Fitting a minibinder to a mixed polar and nonpolar face of Cas2

The site on this alphaproteobacterial Cas2, a CRISPR-associated endoribonuclease, posed an awkward chemical problem. Tryptophan, tyrosine and proline offered surface to bury, but they lay among charged and polar side chains that are costly to strip of water without a partner.

Target sequence: MALFVISYDLHNQRDYPRIWQRLEELGAAKLLESLWLLDINNSTTEVRDHLKSYIDQDDSLAVIELKQGSMWATVRAMPNGINWLKQHLRS

Starting binder: SYLARQLSGPGGDAQLQAIAANEEALRAFARQVSKEAGLTDEEDIEWVYLMLRFLVKPDGLTLRELIRTFRRLARRHRGSEDAEVLERVVRVLQ

Computed backbone of the complex, before any changes:
Amino acid sequence: MALFVISYDLHNQRDYPRIWQRLEELGAAKLLESLWLLDINNSTTEVRDHLKSYIDQDDSLAVIELKQGSMWATVRAMPNGINWLKQHLRS
Amino acid sequence: SYLARQLSGPGGDAQLQAIAANEEALRAFARQVSKEAGLTDEEDIEWVYLMLRFLVKPDGLTLRELIRTFRRLARRHRGSEDAEVLERVVRVLQ
């Protein structure tokens, strides 16, 4: 299992629900408006390639793998994302 | 508006938090907001629901924070038809 930070920047506001709903289906936790956390048994490039199909050709997407034990800190982040961090990245 | 008066009174923030925590209630709220905003296109109504579902934190939610969220989203896309939809929602909640 691998841990990922996922972020995107879409041109069209109407396009956000497609990727939001897919990330929710995959069990990802929303931390910020455009930043999600995911635990999944896939490579970084497999995750990128899958999510790329949920955004437009001129939109941006980043997938970054987190190491076990990575440190974190938040201010006014979303509760589901904070709970995910506590669960997967406990000190 | 009528929704704004309801939610501005005592217990309004608690009512709003309960709505945000329940998907069925949130969808009904989104339809009521959309109706008061004059939105008739089902794509717009669904979009308002999805904005509420994915951008709004139910814990500690206040009417002020809800309005701020929609204003920020509208400013991001100022001058677009989408910004006009979001501004109508803000007006209903004020």

All structures and binding effects here were computed, and none was measured. Each trial mutated the parent sequence, meaning the best design up to that point, and was compared with it.

The first trial, Trp47Lys, replaced a ring in binder helix 4 that lay against target Gln13 and Arg14. According to the prediction, it made the binder far worse at holding the target. No reliable complex emerged, probably because lysine gave up a broad contact surface and brought positive charge near Arg14.

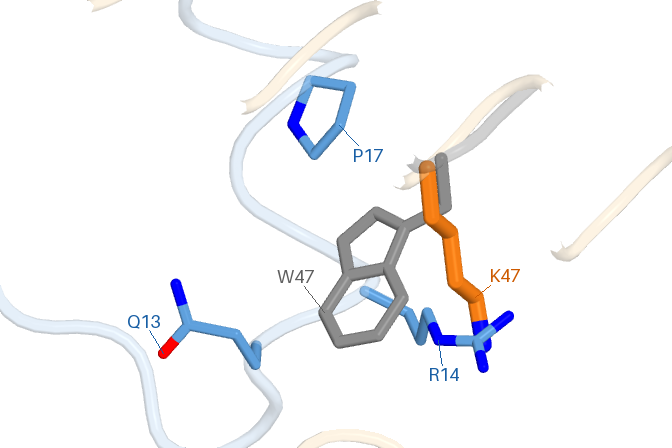
Trp47Lys overlaid on the parent pose near target Gln13, Arg14 and Pro17, with the old side chain gray, the new one orange and target residues blue. These views use one predicted model apiece and draw its polar contacts as dashes; only those that persist from model to model count as bonds in the text.

Asp82Lys changed a helix 6 residue that leaned on target Arg14 and formed a salt bridge with it. The predicted effect was much weaker binding. The binder could not be placed with confidence, as might happen when attraction turns into repulsion.

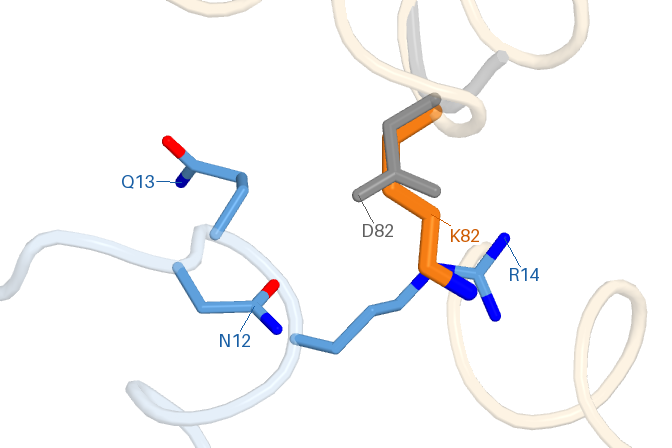
Asp82Lys overlaid on the parent pose near target Asn12, Gln13 and Arg14.

Arg27Asp reversed a helix 3 charge that had no consistent contact with the target. It likely left complex formation unaffected. The aspartate also stayed clear of the interface.

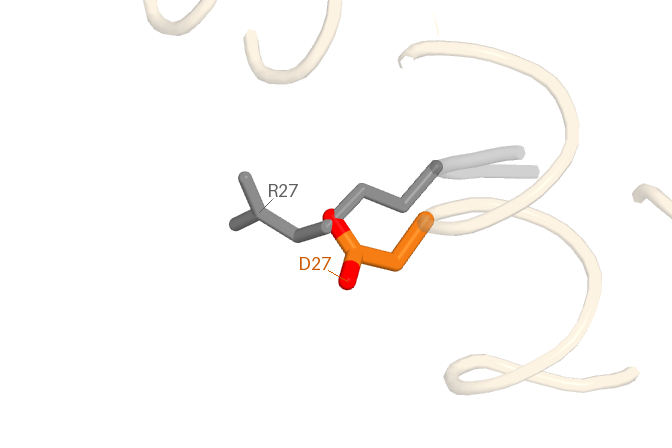
Arg27Asp, with no target residue close enough to draw.

Phe54His altered a helix 4 residue that touched target Trp20, Gln21, Glu24 and Trp36 and made a backbone hydrogen bond to Lys30. The variant was predicted to bind more tightly and became the parent sequence. In a shifted pose, histidine lay against Pro17, Trp20, Gln21 and Glu24 and hydrogen-bonded to Glu24. Binder Pro58 and Asp59 gained contacts, while Arg53, Leu55 and Lys57 lost some. A ring that could also hydrogen-bond apparently suited this partly polar patch.

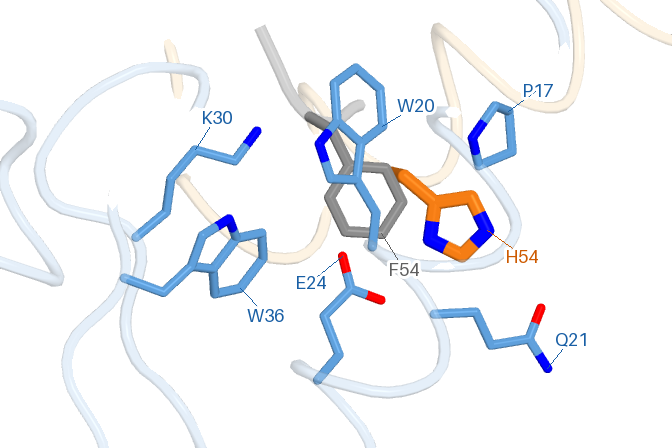
Phe54His with target Pro17, Trp20, Gln21, Glu24, Lys30 and Trp36.

Leu3Tyr/Ser8Ala/Thr62Asn changed positions in helix 1 and a loop, none regularly touching the target. In the prediction, the binder became far worse at holding on, with no dependable bound arrangement. Interface contacts did not explain this, and no single mutation could be blamed.

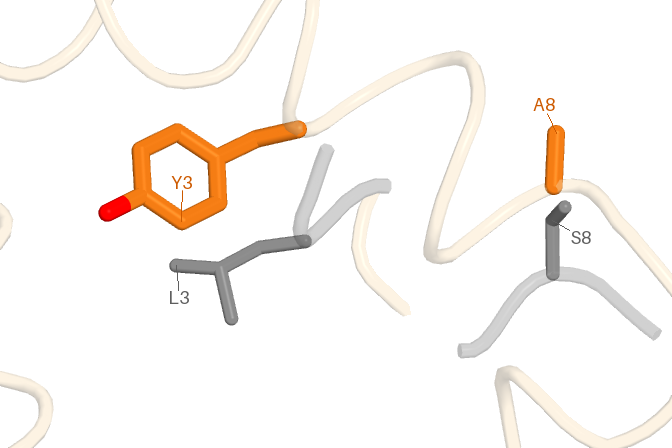
Leu3Tyr and Ser8Ala, with no target residue close enough to draw.

Next came Arg76Lys/Ala83Pro/Leu86Asp. Arg76, in helix 5, hydrogen-bonded to target Tyr16 and paired with Glu33, while the helix 6 residues only grazed Gln13. The computed result was much weaker binding, and the complex was left uncertain. Losing arginine's bonding geometry, putting proline in a helix or charging a hydrophobic position could each have contributed.

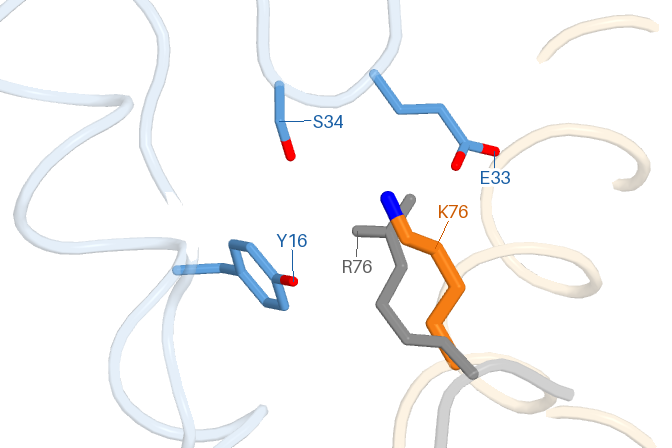
Arg76Lys with target Tyr16, Glu33 and Ser34.

Arg72Phe replaced a helix 5 residue that formed a salt bridge with target Glu33. It likely disfavored complex formation. Phenylalanine still touched Glu33 but could not balance its charge, a plausible reason for the decline. Binder Lys57, Thr69 and Leu73 found new contacts, while Pro58 and Asp59 lost their recent gains.

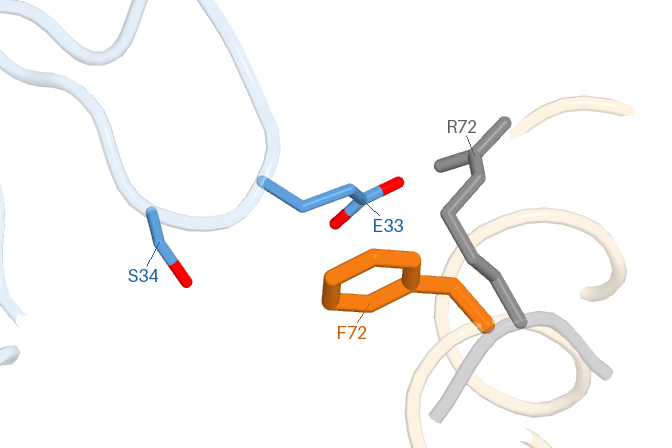
Arg72Phe with target Glu33 and Ser34.

Leu73Arg changed the next residue, which rested against target Tyr16. This variant was predicted to bind far more loosely. No convincing complex formed in the model, perhaps because a charge was poorly accommodated against that aromatic surface.

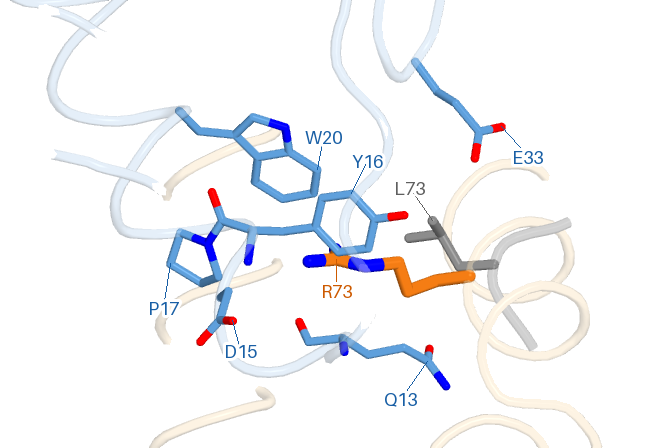
Leu73Arg overlaid on the parent pose near target Gln13, Asp15, Tyr16, Pro17, Trp20 and Glu33.

Pro58Lys replaced a helix 4 residue that touched target Glu24 and made a backbone hydrogen bond to Asn80. By the prediction, the binder held the target better, and the mutation was kept. Lysine lay against Glu24 without a salt bridge, and the Asn80 bond was absent for now. Binder His54 kept only its hydrogen bond to Glu24, and Asp59 moved near that same acid. Lysine may have offset the crowded negative charge or suited the helix better than proline.

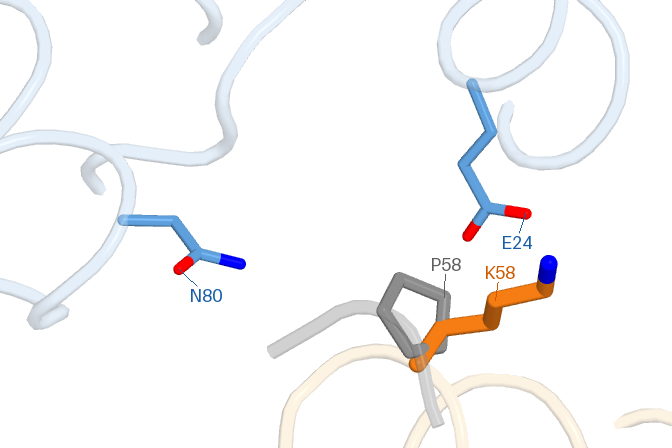
Pro58Lys with target Glu24 and Asn80.

Glu43Lys reversed the charge of a helix 4 residue whose backbone hydrogen-bonded to target Arg14. The predicted effect was weaker binding. That bond survived, so the contacts gave no clear explanation, although repulsion from Arg14 was possible.

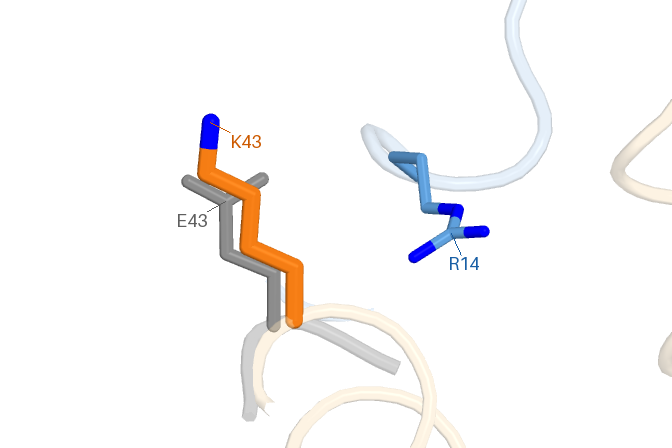
Glu43Lys with target Arg14.

His54Leu removed the ring that met target Pro17, Trp20 and Gln21 and hydrogen-bonded to Glu24. It likely disfavored complex formation strongly, and no trustworthy placement was found. Since phenylalanine had supported a complex, losing the flat ring probably mattered beyond losing the hydrogen bond.

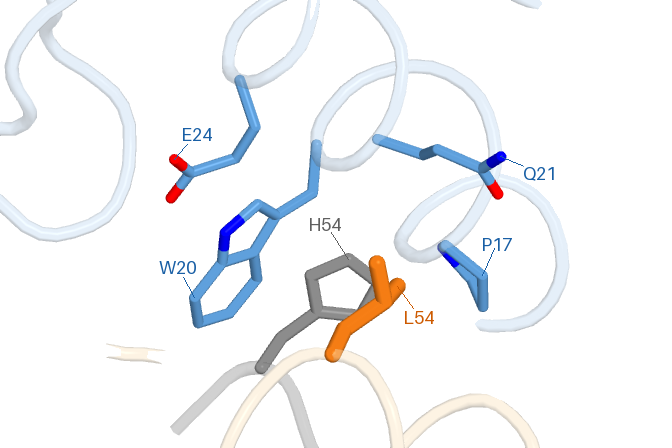
His54Leu with target Pro17, Trp20, Gln21 and Glu24.

Ala25Lys added a charge in helix 3, where alanine had no lasting target contact. The variant was predicted to bind about as well as the parent sequence, which was retained. Lysine did not engage the target either.

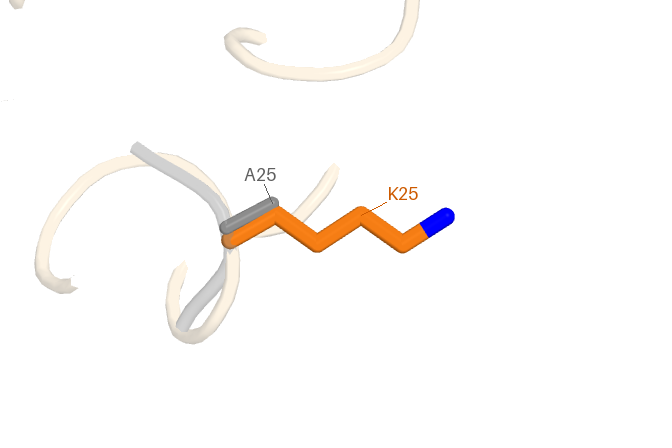
Ala25Lys, with no target residue close enough to draw.

Arg78Pro changed a binder loop residue that made no regular contact with the target. According to the prediction, it made the binder better at holding the target, and it was carried forward. Proline stayed off the interface, but binder Leu73 gained a backbone hydrogen bond to target Gln13, while Arg76 lost its salt bridge with Glu33. A stiffer loop may have helped position helix 5.

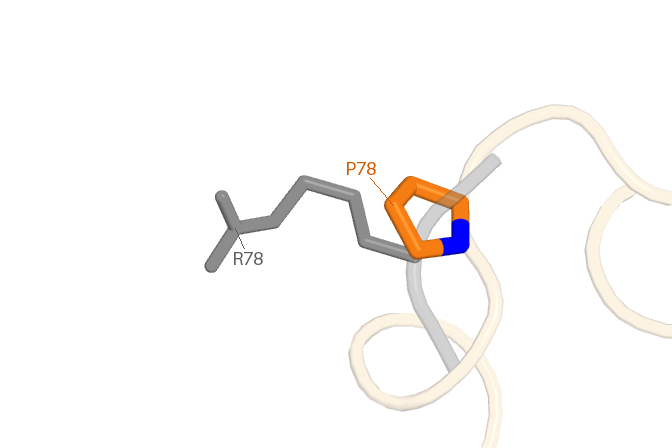
Arg78Pro, with no target residue close enough to draw.

Leu73Met/Ser80Thr/Val85Ile followed. Leu73 had the contacts with target Tyr16 and Gln13, loop residue Ser80 skimmed Gln13, and Val85 in helix 6 skimmed Arg14. The predicted effect was stronger binding, and the variant became the parent sequence. Methionine kept leucine's contacts and also nestled against Gln13, while Thr80 and Ile85 remained marginal. Binder Arg76 regained its Glu33 salt bridge, and Trp47 lost a contact with target Pro17. A flexible, uncharged chain at 73 may have fitted better, but no mutation was tested separately.

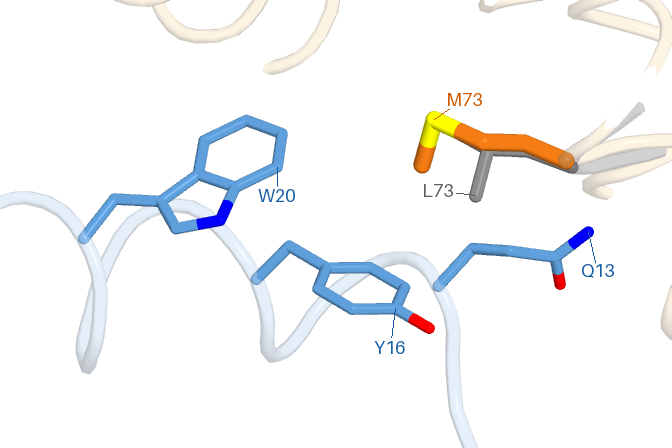
Leu73Met with target Gln13, Tyr16 and Trp20.

In Asp44Glu/Asp59Ser/Ala74Ser, the first position, in helix 4, paired with target Arg14. Asp59 formed a salt bridge with Lys30, touched Met78 and sat near Glu24, while Ala74 in helix 5 brushed Gln13. The combination likely disfavored complex formation strongly. Glu44 kept its salt bridge and Ser74 stayed marginal, but Ser59 hardly reached Lys30. Binder Trp47 gained contacts, and His54 traded Pro17 and Gln21 for a hydrogen bond to Lys30. The lost charge pair and the rearrangement at His54 were plausible causes, though neither was isolated.

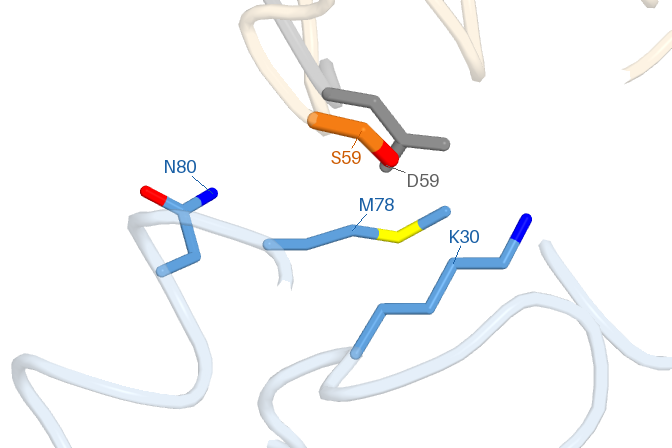
Asp59Ser with target Lys30, Met78 and Asn80.

Glu43Lys was tried again in the current parent sequence, where glutamate only grazed target Arg14. Predicted binding was about unchanged. Lysine was equally peripheral, which may explain why the earlier penalty did not recur.

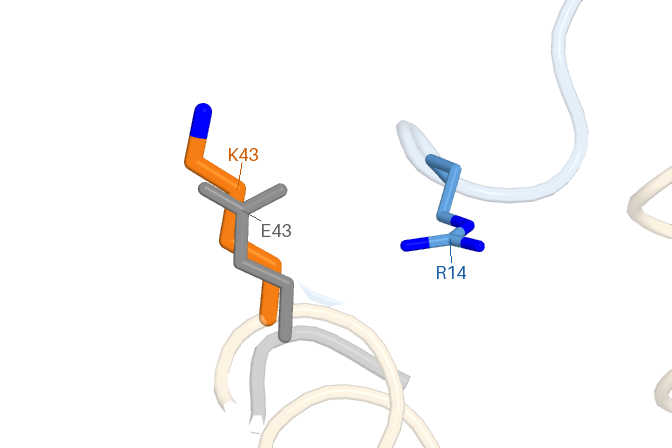
Glu43Lys in the later background, with target Arg14.

Ala25Lys was also repeated, with alanine still away from the interface. This time the prediction made the binder worse at holding the target. Lysine remained out of contact and binder Trp47 regained target Pro17, so the contacts did not account for the decline.

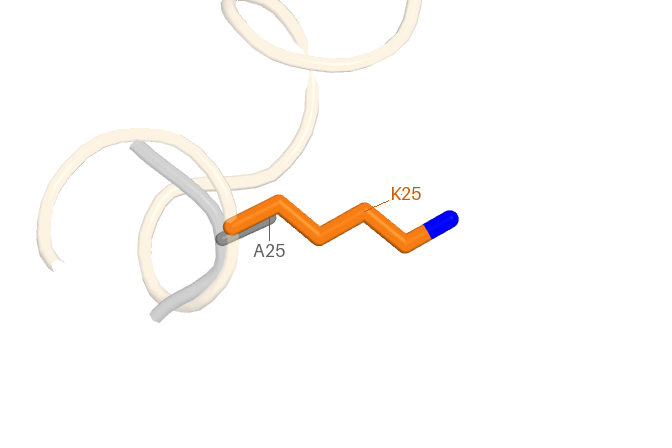
Ala25Lys in the later background, with no target residue close enough to draw.

Glu43Arg put a different base in place of the glutamate skimming target Arg14. Modelled binding became neither stronger nor weaker. Arginine made only the same glancing contact, suggesting that charge here mattered little in this background.

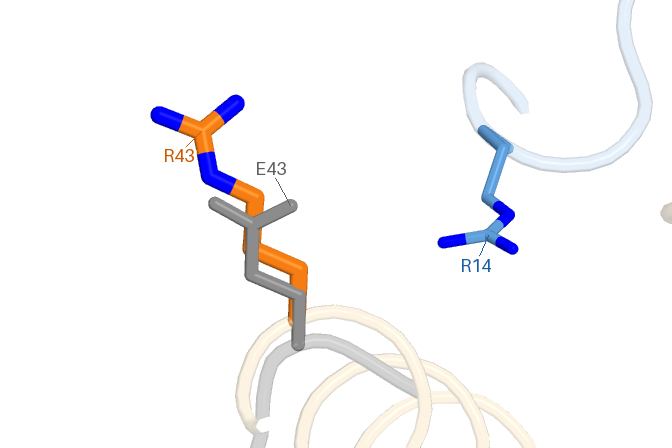
Glu43Arg with target Arg14.

His54Arg replaced the histidine lying against target Pro17, Trp20 and Gln21 and bonded to Glu24. It likely disfavored complex formation strongly, leaving no credible bound model. Arginine could in principle have paired with Glu24, but like leucine it lacked the aromatic ring that this spot seemed to require.

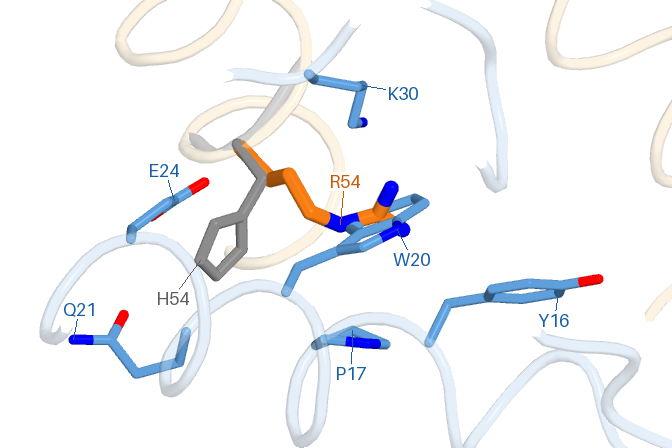
His54Arg overlaid on the parent pose near target Tyr16, Pro17, Trp20, Gln21, Glu24 and Lys30.

The best design overall carried Phe54His/Pro58Lys/Leu73Met/Arg78Pro/Ser80Thr/Val85Ile. It was predicted to bind far better than the starting binder, through a confidently modelled interface.

Final binder: SYLARQLSGPGGDAQLQAIAANEEALRAFARQVSKEAGLTDEEDIEWVYLMLRHLVKKDGLTLRELIRTFRRMARRHPGTEDAEILERVVRVLQ

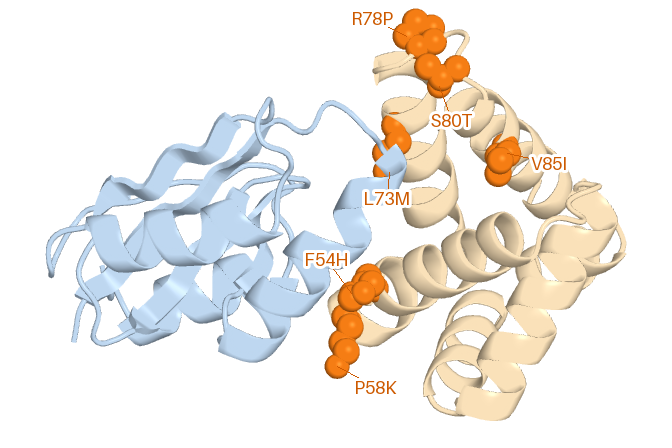
The final complex, with the target pale blue, the binder pale orange and side chains that differ from the start as orange spheres.

The predictions favored a largely nonpolar core. Binder Trp47 covered target Gln13 and Arg14, while Leu50, Met51 and Leu55, never mutated, covered Pro17 and Trp20 between them. Position 54 did best with a ring that could also hydrogen-bond to Glu24, and position 73 with an uncharged, hydrophobic chain against Tyr16.

Around that core, they favored complementary charges: binder Asp44 and Asp82 at target Arg14, Arg72 and Arg76 at Glu33, Asp59 at Lys30, and Lys58 near Glu24. Single mutations supported the choices at 58, 72 and 82, while the others rested on modelled contacts and combined changes. Proline was preferred at binder loop position 78.

The changes to avoid, on these predictions, were positive charge at 47, 73 or 82, loss of the ring at 54, and loss of the base at 72. Positions away from the interface also called for care, since the same mutation could be harmless in one parent sequence and costly in another.